Fitting a nanobody to a hydrophobic patch on a UPF0235 protein

A patch of leucine and phenylalanine side chains poses a problem of shape. It offers few polar groups to steer a partner, so a binder must cover it closely without stranding charges away from water. Here such a patch, bordered by histidine and lysine, lay between a helix and strands of the bacterial UPF0235 protein A2994_01720. All structures and binding effects described here were computed, and none was measured.

Target sequence: MRFSVRVFPKSKKNAVEKTTEGFRVRVTAAPTDGRANAAVLKLLAAHLGVAKSKLRAVRGATSRDKVIELS

Starting nanobody: QVQLVESGGGLVQAGGSLRLSCAASGATFSDYVMTWFRQAPGKEREFVAAVYPFIGTTTYLPSVKGRFTISRDNAKNTVYLQMSSLKPEDTAVYYCGGRKPTRGDGVSYYAYWGQGTQVTVSS

This is the structural model for those sequences.
């Protein structure tokens, strides 16, 4: 299944909020060198109760608007 | 003040069914991992089942998998444990608890606990 994810890097705290189409994900990590992307997958995996290896960004690798796939 | 209240326990014959409820008040638990534990006399509190927020991922103690089903109804702020094919070894006090998903899953990480509901399975 696939989720639309809006990412907020350099946030004050890590948080996940459900939206109609997917999730808003706040991470403290900077948006550089894939750091925010890695933090997003880790945080989303923890909230969904899935292994991090089951999640991957399939669109929006350099964008704050991503599509993440759960395999 | 946050409270969790378990109900639905009782005496049942082996092979029977019960449905436990855990009603939450004082806070919304829609983004918490909600968990059932059980404790038989003289034993440690044992994990039974958990349900994760959002997509409803579930995990089970191997010995109850296929017999017990955990579910949640966020509109009612309530968690359920449907127990079927009950065995005498399922006899225990059943507790529900809540934790943040980013915390570890040890008993000490559960921020809230109910008082428990007794389940007794006779042969």
């Amino acid at each position: 299944m696939r989720f639309s994810v809006r990412v907020f890097p350099k946030s004050k705290k890590n948080a996940v909020e459900k939206t109609t189409e997917g999730f808003r994900v706040r991470v403290t990590a900077a948006p550089t060198d894939g750091r925010a992307n890695a933090a997003v997958l880790k945080l989303l995996a923890a909230h969904l109760g899935v292994a991090k290896s089951k999640l991957r960004a399939v669109r929006g690798a350099t964008s704050r608007d991503k599509v993440i796939e759960l395999s | 003040q946050v409270q969790l209240v378990e109900s639905g326990g009782g005496l049942v014959q082996a092979g029977g069914s019960l449905r436990l409820s855990c009603a939450a008040s004082g806070a919304t638990f829609s983004d918490y991992v909600m968990t059932w534990f059980r404790q038989a006399p003289g034993k440690e509190r044992e994990f039974v089942a958990a349900v994760y927020p959002f997509i409803g991922t579930t995990t089970y103690l191997p010995s109850v998998k296929g017999r017990f089903t955990i579910s949640r109804d966020n509109a009612k702020n309530t968690v359920y444990l449907q127990m079927s094919s009950l065995k005498p070894e399922d006899t225990a006090v059943y507790y529900c608890g809540g934790r943040k998903p980013t915390r570890g899953d040890g008993v000490s990480y559960y921020a809230y606990w109910g008082q428990g509901t007794q389940v007794t399975v006779s042969s």

Residues are numbered sequentially along each chain, without an antibody numbering scheme. The nanobody approached mainly through its CDR2 loop, at positions 52 to 57, with Pro101 contributing from CDR3. Each round made substitutions in the parent sequence, the best nanobody so far.

Round 1 tried Tyr52Phe + Thr57Arg + Lys100Asp. Tyr52 lay against target Leu48 and Gly49, while Thr57 hydrogen-bonded to that leucine's backbone and touched the glycine. Lys100 had no lasting contact. Predicted affinity decreased sharply, and no reliable binding pose emerged. A long arginine may have disrupted the short-range hydrogen bond, though the simultaneous changes left the cause uncertain.

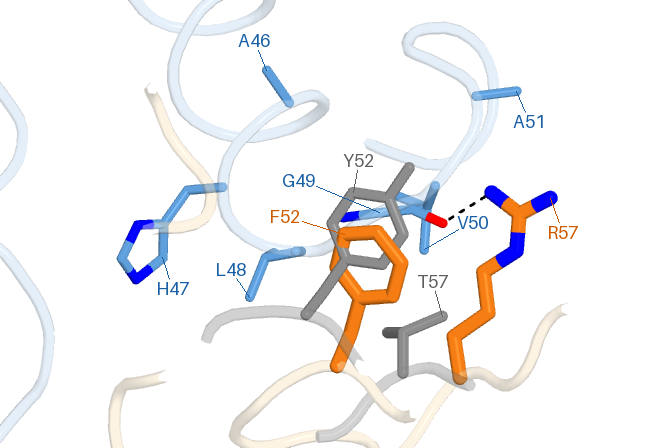
Tyr52Phe and Thr57Arg near target Leu48 and Gly49, with old side chains gray, new ones orange and target residues blue. Here and below, any dashes link polar atoms that lie close in one sampled model; the description keeps to bonds found in a majority of the models.

Round 2 brought Tyr52Ser + Phe54Glu + Pro101Asp. Besides Tyr52, this replaced Phe54, which nestled among target Val16, Lys18, Phe23, His47 and Leu48, and Pro101, which rested on the same histidine. The variant was a much poorer predicted binder, with no clear position on the target. Removing two rings and adding acids probably sacrificed nonpolar contact while making burial costlier.

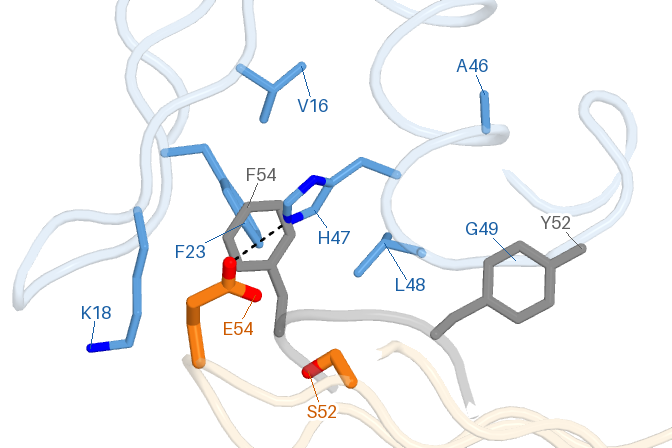
Phe54Glu and Tyr52Ser with target Val16, Phe23, His47 and Leu48.

In round 3, Tyr52Ser + Phe54Ser + Thr57Glu changed both rings flanking target Leu48, along with the hydrogen-bonding threonine. It scored far below the parent, and its placement was uncertain. Serines were likely too small to cover the patch, and glutamate would make a poor partner for a backbone carbonyl.

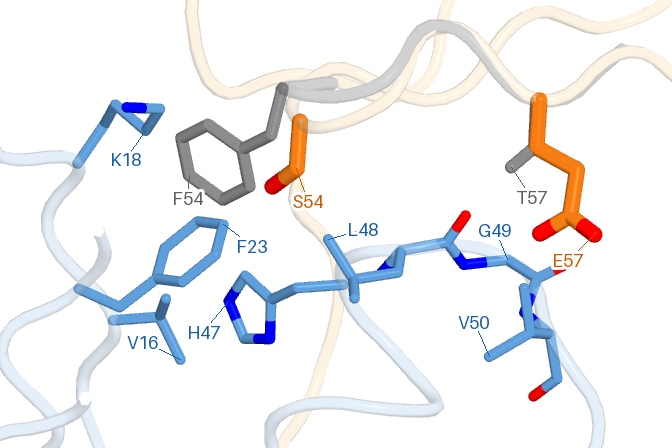
Phe54Ser and Thr57Glu, overlaid on the parent's pose, near target Phe23, Leu48 and Gly49.

Round 4 combined Ile55Thr + Thr57Arg + Arg103Gly. Ile55 leaned on target Phe3 and Leu48, Thr57 met the target backbone, and Arg103 had no regular partner. The set was expected to hurt badly and gave no dependable pose. Threonine keeps isoleucine's branching but is smaller and polar, which may have compounded the change at 57.

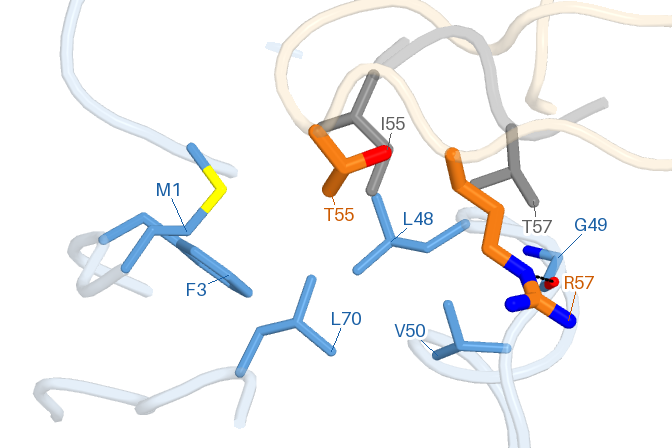
Ile55Thr and Thr57Arg beside target Phe3, Leu48 and Gly49.

Pro53Thr + Phe54Arg + Ile55Leu followed in round 5. Pro53 only grazed target His47 and Leu48, while its two neighbors covered the patch from Val16 to Phe3. Predicted affinity decreased steeply, leaving no convincing complex. Arginine at 54 would have brought positive charge into a largely nonpolar site beside target Lys18, a plausible liability.

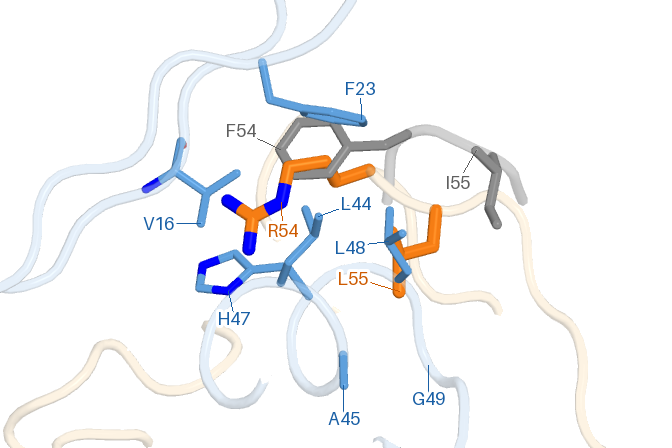
Phe54Arg and Ile55Leu, overlaid on the parent's pose, near target Val16, Phe23 and Leu48.

Round 6 tested Pro53Arg + Phe54Ser + Thr102His. Phe54 had broad contacts, whereas Pro53 and Thr102 were peripheral, the latter brushing target Leu43, Ala46 and His47. The combination was predicted to be very damaging, and its docking was unresolved. As in round 3, serine may have left the ring's space unfilled.

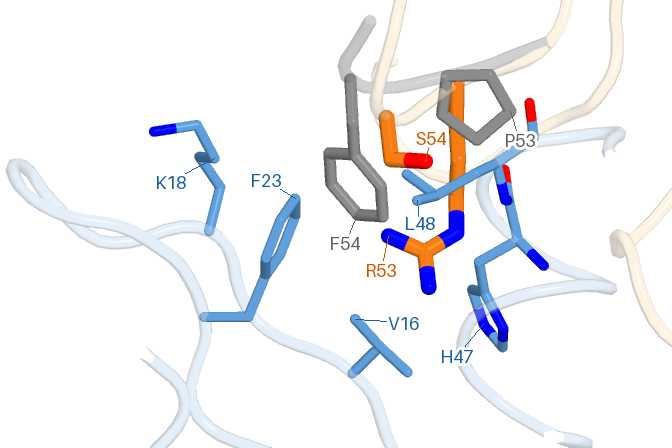
Phe54Ser and Pro53Arg, overlaid on the parent's pose, with target Lys18, Phe23 and His47.

Round 7 made Pro53Glu + Ile55Leu + Thr57Trp, altering three residues that all reached target Leu48. This nanobody scored far below its parent and lacked a trustworthy pose. Phe54 alone was apparently not enough: tryptophan may have crowded the target backbone, and losing proline may have loosened the loop.

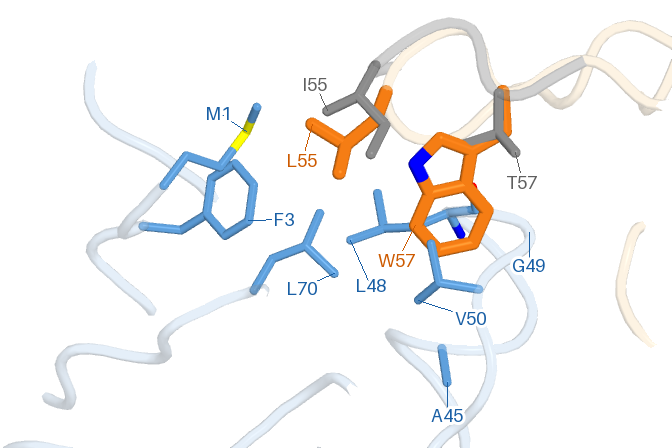
Thr57Trp and Ile55Leu, overlaid on the parent's pose, near target Phe3, Leu48 and Gly49.

Round 8 introduced Tyr52Phe + Phe54Tyr + Ile55Phe. The old residues surrounded target Leu48, with Phe54 extending toward Val16 and Ile55 toward Phe3. Predicted affinity increased, and this became the parent sequence. Phe52 kept the contacts with target Leu48 and Gly49, suggesting that the hydroxyl was dispensable. Tyr54 lost target Val16 but retained Lys18, Phe23, His47 and Leu48. Phe55 held on to target Phe3 and Leu48 and also reached Met1, Phe23 and Leu70. That wider nonpolar coverage was the likeliest benefit, although no variant isolated it.

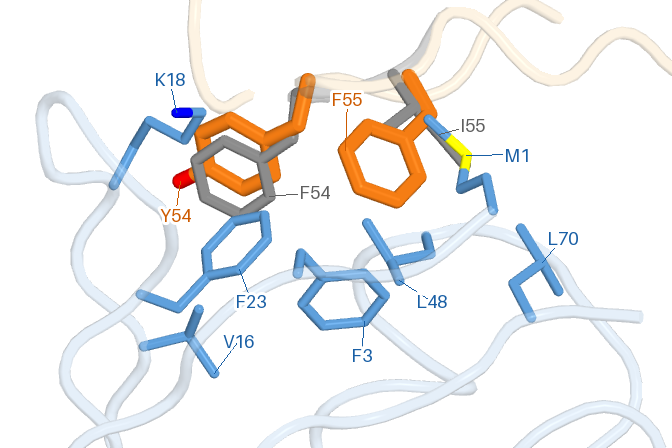
Phe54Tyr and Ile55Phe among target Met1, Phe3, Phe23, Leu48 and Leu70.

Round 9 applied Phe52Leu + Tyr54Ile + Pro101Ile to the new parent, replacing the ring over target Gly49 and two residues against His47. The result was a far poorer predicted binder whose orientation was unclear. All the replacements were hydrophobic, so greasiness alone seemed insufficient. Branched side chains may not have matched the reach and flatness of rings.

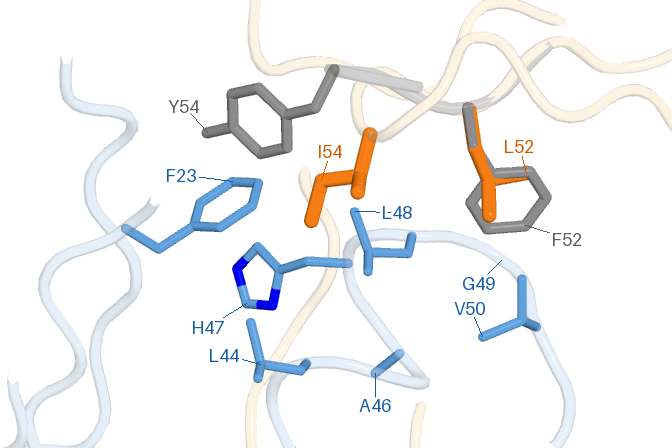
Tyr54Ile and Phe52Leu, overlaid on the parent's pose, near target Phe23, His47 and Leu48.

Round 10 used Pro53Asn + Tyr54Ser + Phe55His. Pro53 now only skimmed target His47, while both rings touched Phe23 and Leu48. These changes were expected to hurt severely, and no credible pose was found. Histidine kept a ring at 55, but a smaller, more polar one, which probably covered the patch poorly beside a shortened residue 54.

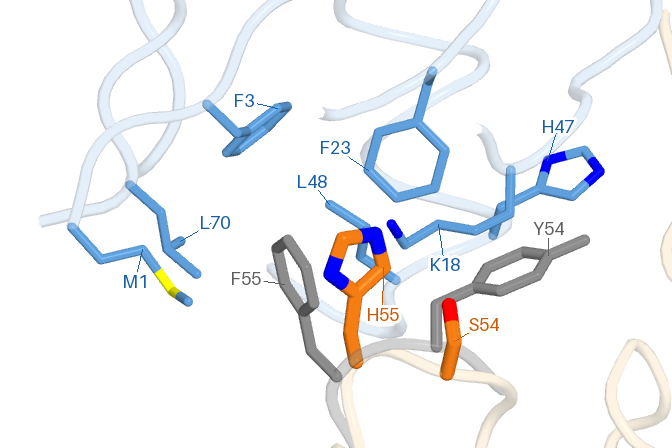
Phe55His and Tyr54Ser, overlaid on the parent's pose, with target Phe3, Phe23 and Leu70.

In round 11, Phe52Val + Tyr54Pro + Thr102Arg replaced two rings on target Leu48 and a threonine lightly touching Leu43 and His47. Predicted affinity decreased greatly, without a well-defined complex. Beyond the lost aromatic surface, a second consecutive proline could have distorted CDR2.

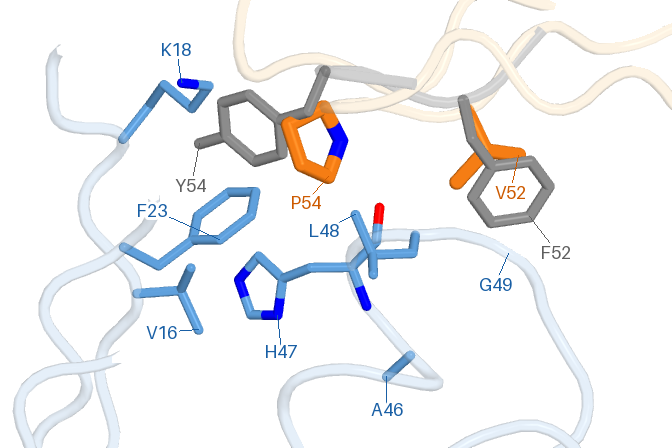
Tyr54Pro and Phe52Val, overlaid on the parent's pose, near target Phe23, His47 and Gly49.

Round 12 tried Phe52Val + Pro101Glu + Thr102Ile, changing the contact with target Leu48 and Gly49 and the CDR3 pair beside His47. It scored far below the parent and could not be placed reliably. Tyr54 and Phe55 were still present, implying that they needed support from position 52, CDR3 or both.

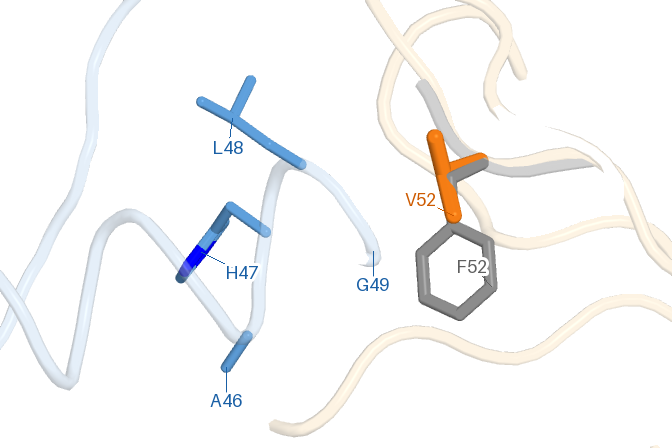
Phe52Val, overlaid on the parent's pose, beside target His47, Leu48 and Gly49.

Round 13 made Phe52Thr + Tyr54Asn + Phe55Ser at the three rings encircling target Leu48. The prediction was for heavy damage, with no definite binding mode. Small polar side chains presumably left most of the hydrophobic patch uncovered.

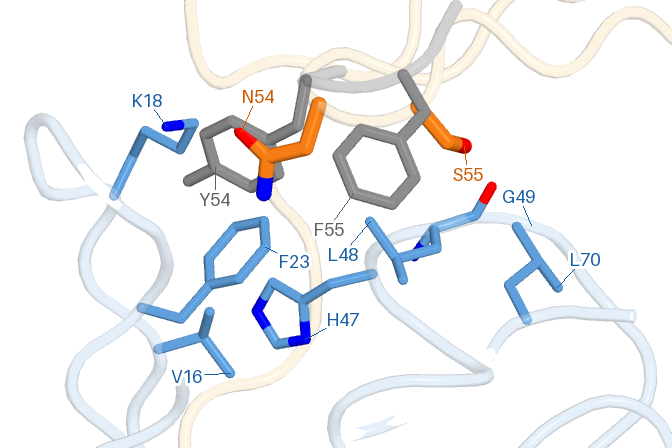
Phe55Ser and Tyr54Asn, overlaid on the parent's pose, near target Phe23, Leu48 and Leu70.

Tyr54Thr + Thr57Tyr + Pro101Leu came in round 14. Tyr54 and Pro101 shared target His47, and Thr57 bonded to the Leu48 backbone. A much poorer predicted binder resulted, its pose in doubt. Swapping tyrosine and threonine preserved CDR2's composition but probably put a small residue in the roomy site and a bulky one in the tight site.

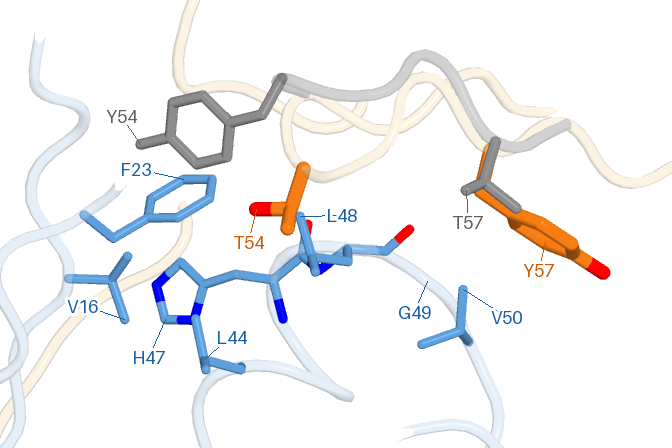
Tyr54Thr and Thr57Tyr, overlaid on the parent's pose, with target Phe23, Leu48 and Gly49.

Round 15 tested Pro53Lys + Thr57Val + Pro101Leu, replacing both prolines near target His47 and the threonine at the Leu48 backbone. Predicted affinity decreased drastically, and no firm pose appeared. Valine resembles threonine in shape but lacks its hydroxyl, hinting that hydrogen bonding mattered. Loss of the loop-stiffening prolines could equally have been responsible.

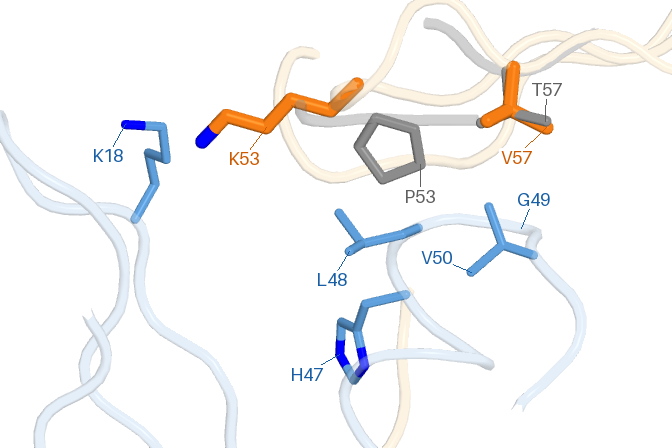
Thr57Val and Pro53Lys, overlaid on the parent's pose, near target His47, Leu48 and Gly49.

Round 16 combined Thr28Ser + Gly56Asp + Tyr109Asp, in CDR1, CDR2 and CDR3 respectively. None of the old residues touched the target consistently. The variant scored above the parent and replaced it. The new residues made no lasting contacts either, so contacts did not explain the gain. Added negative charge might have suited this lysine- and arginine-rich target, but that remained speculation.

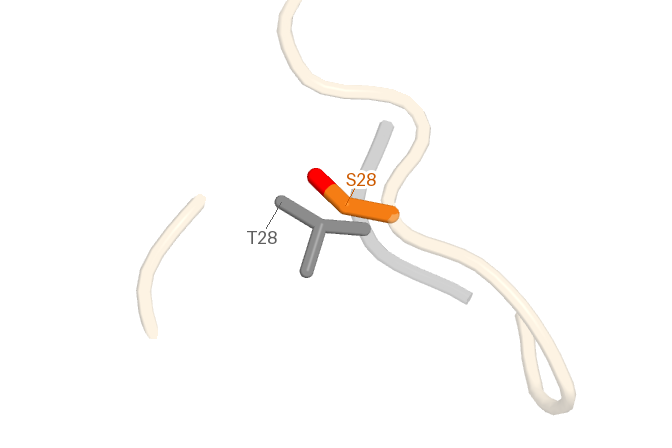
Thr28Ser, with no target residue close enough to be drawn.

Round 17 brought Phe52Leu + Thr57Tyr + Pro101Glu, affecting the ring over target Gly49, the hydrogen bond to Leu48 and the contact with His47. The set was predicted to be highly damaging and yielded no reliable pose. Each substitution had appeared in an earlier low-scoring set, and together they probably undermined the support around Tyr54 and Phe55.

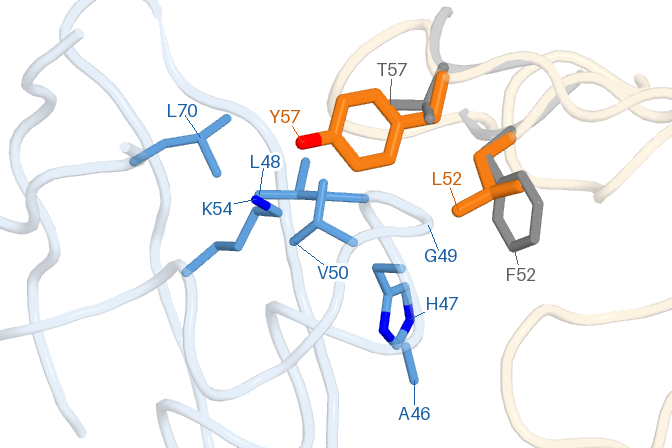
Thr57Tyr and Phe52Leu, overlaid on the parent's pose, near target His47, Leu48 and Gly49.

The best design was that of round 16, carrying Thr28Ser + Tyr52Phe + Phe54Tyr + Ile55Phe + Gly56Asp + Tyr109Asp. It was a far better predicted binder than the starting nanobody, although its modelled interface was only moderately confident.

Final nanobody: QVQLVESGGGLVQAGGSLRLSCAASGASFSDYVMTWFRQAPGKEREFVAAVFPYFDTTTYLPSVKGRFTISRDNAKNTVYLQMSSLKPEDTAVYYCGGRKPTRGDGVSDYAYWGQGTQVTVSS

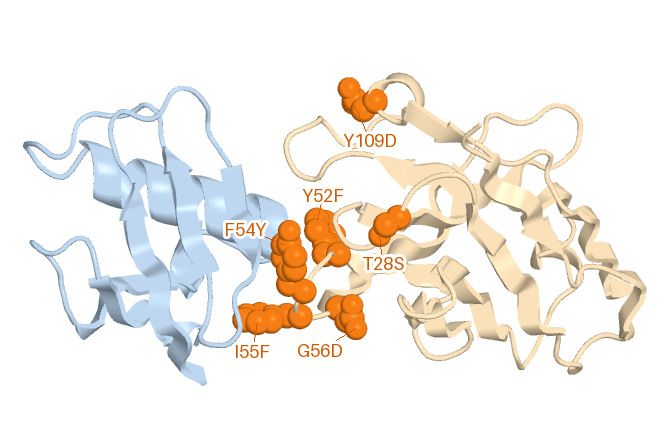
The final complex, with the target pale blue, the nanobody pale orange and side chains differing from the start as orange spheres.

For this target, the predictions favored three aromatic binder residues around target Leu48: Phe52 over Gly49, Tyr54 against Lys18, Phe23 and His47, and Phe55 reaching Met1, Phe3, Phe23 and Leu70. They also favored keeping compact, polar Thr57 for its hydrogen bond to the target backbone, Pro101 against target His47, and Pro53 within the loop. Because substitutions always came in groups, these preferences were inferred from combinations. The changes to avoid were non-aromatic residues at 52 or 54, small or polar residues at 55, and replacement of Thr57 or either proline. Added acidic residues were predicted to be tolerated at 56 and 109, outside the contacts, while every set that placed a charge on a contacting position scored far lower.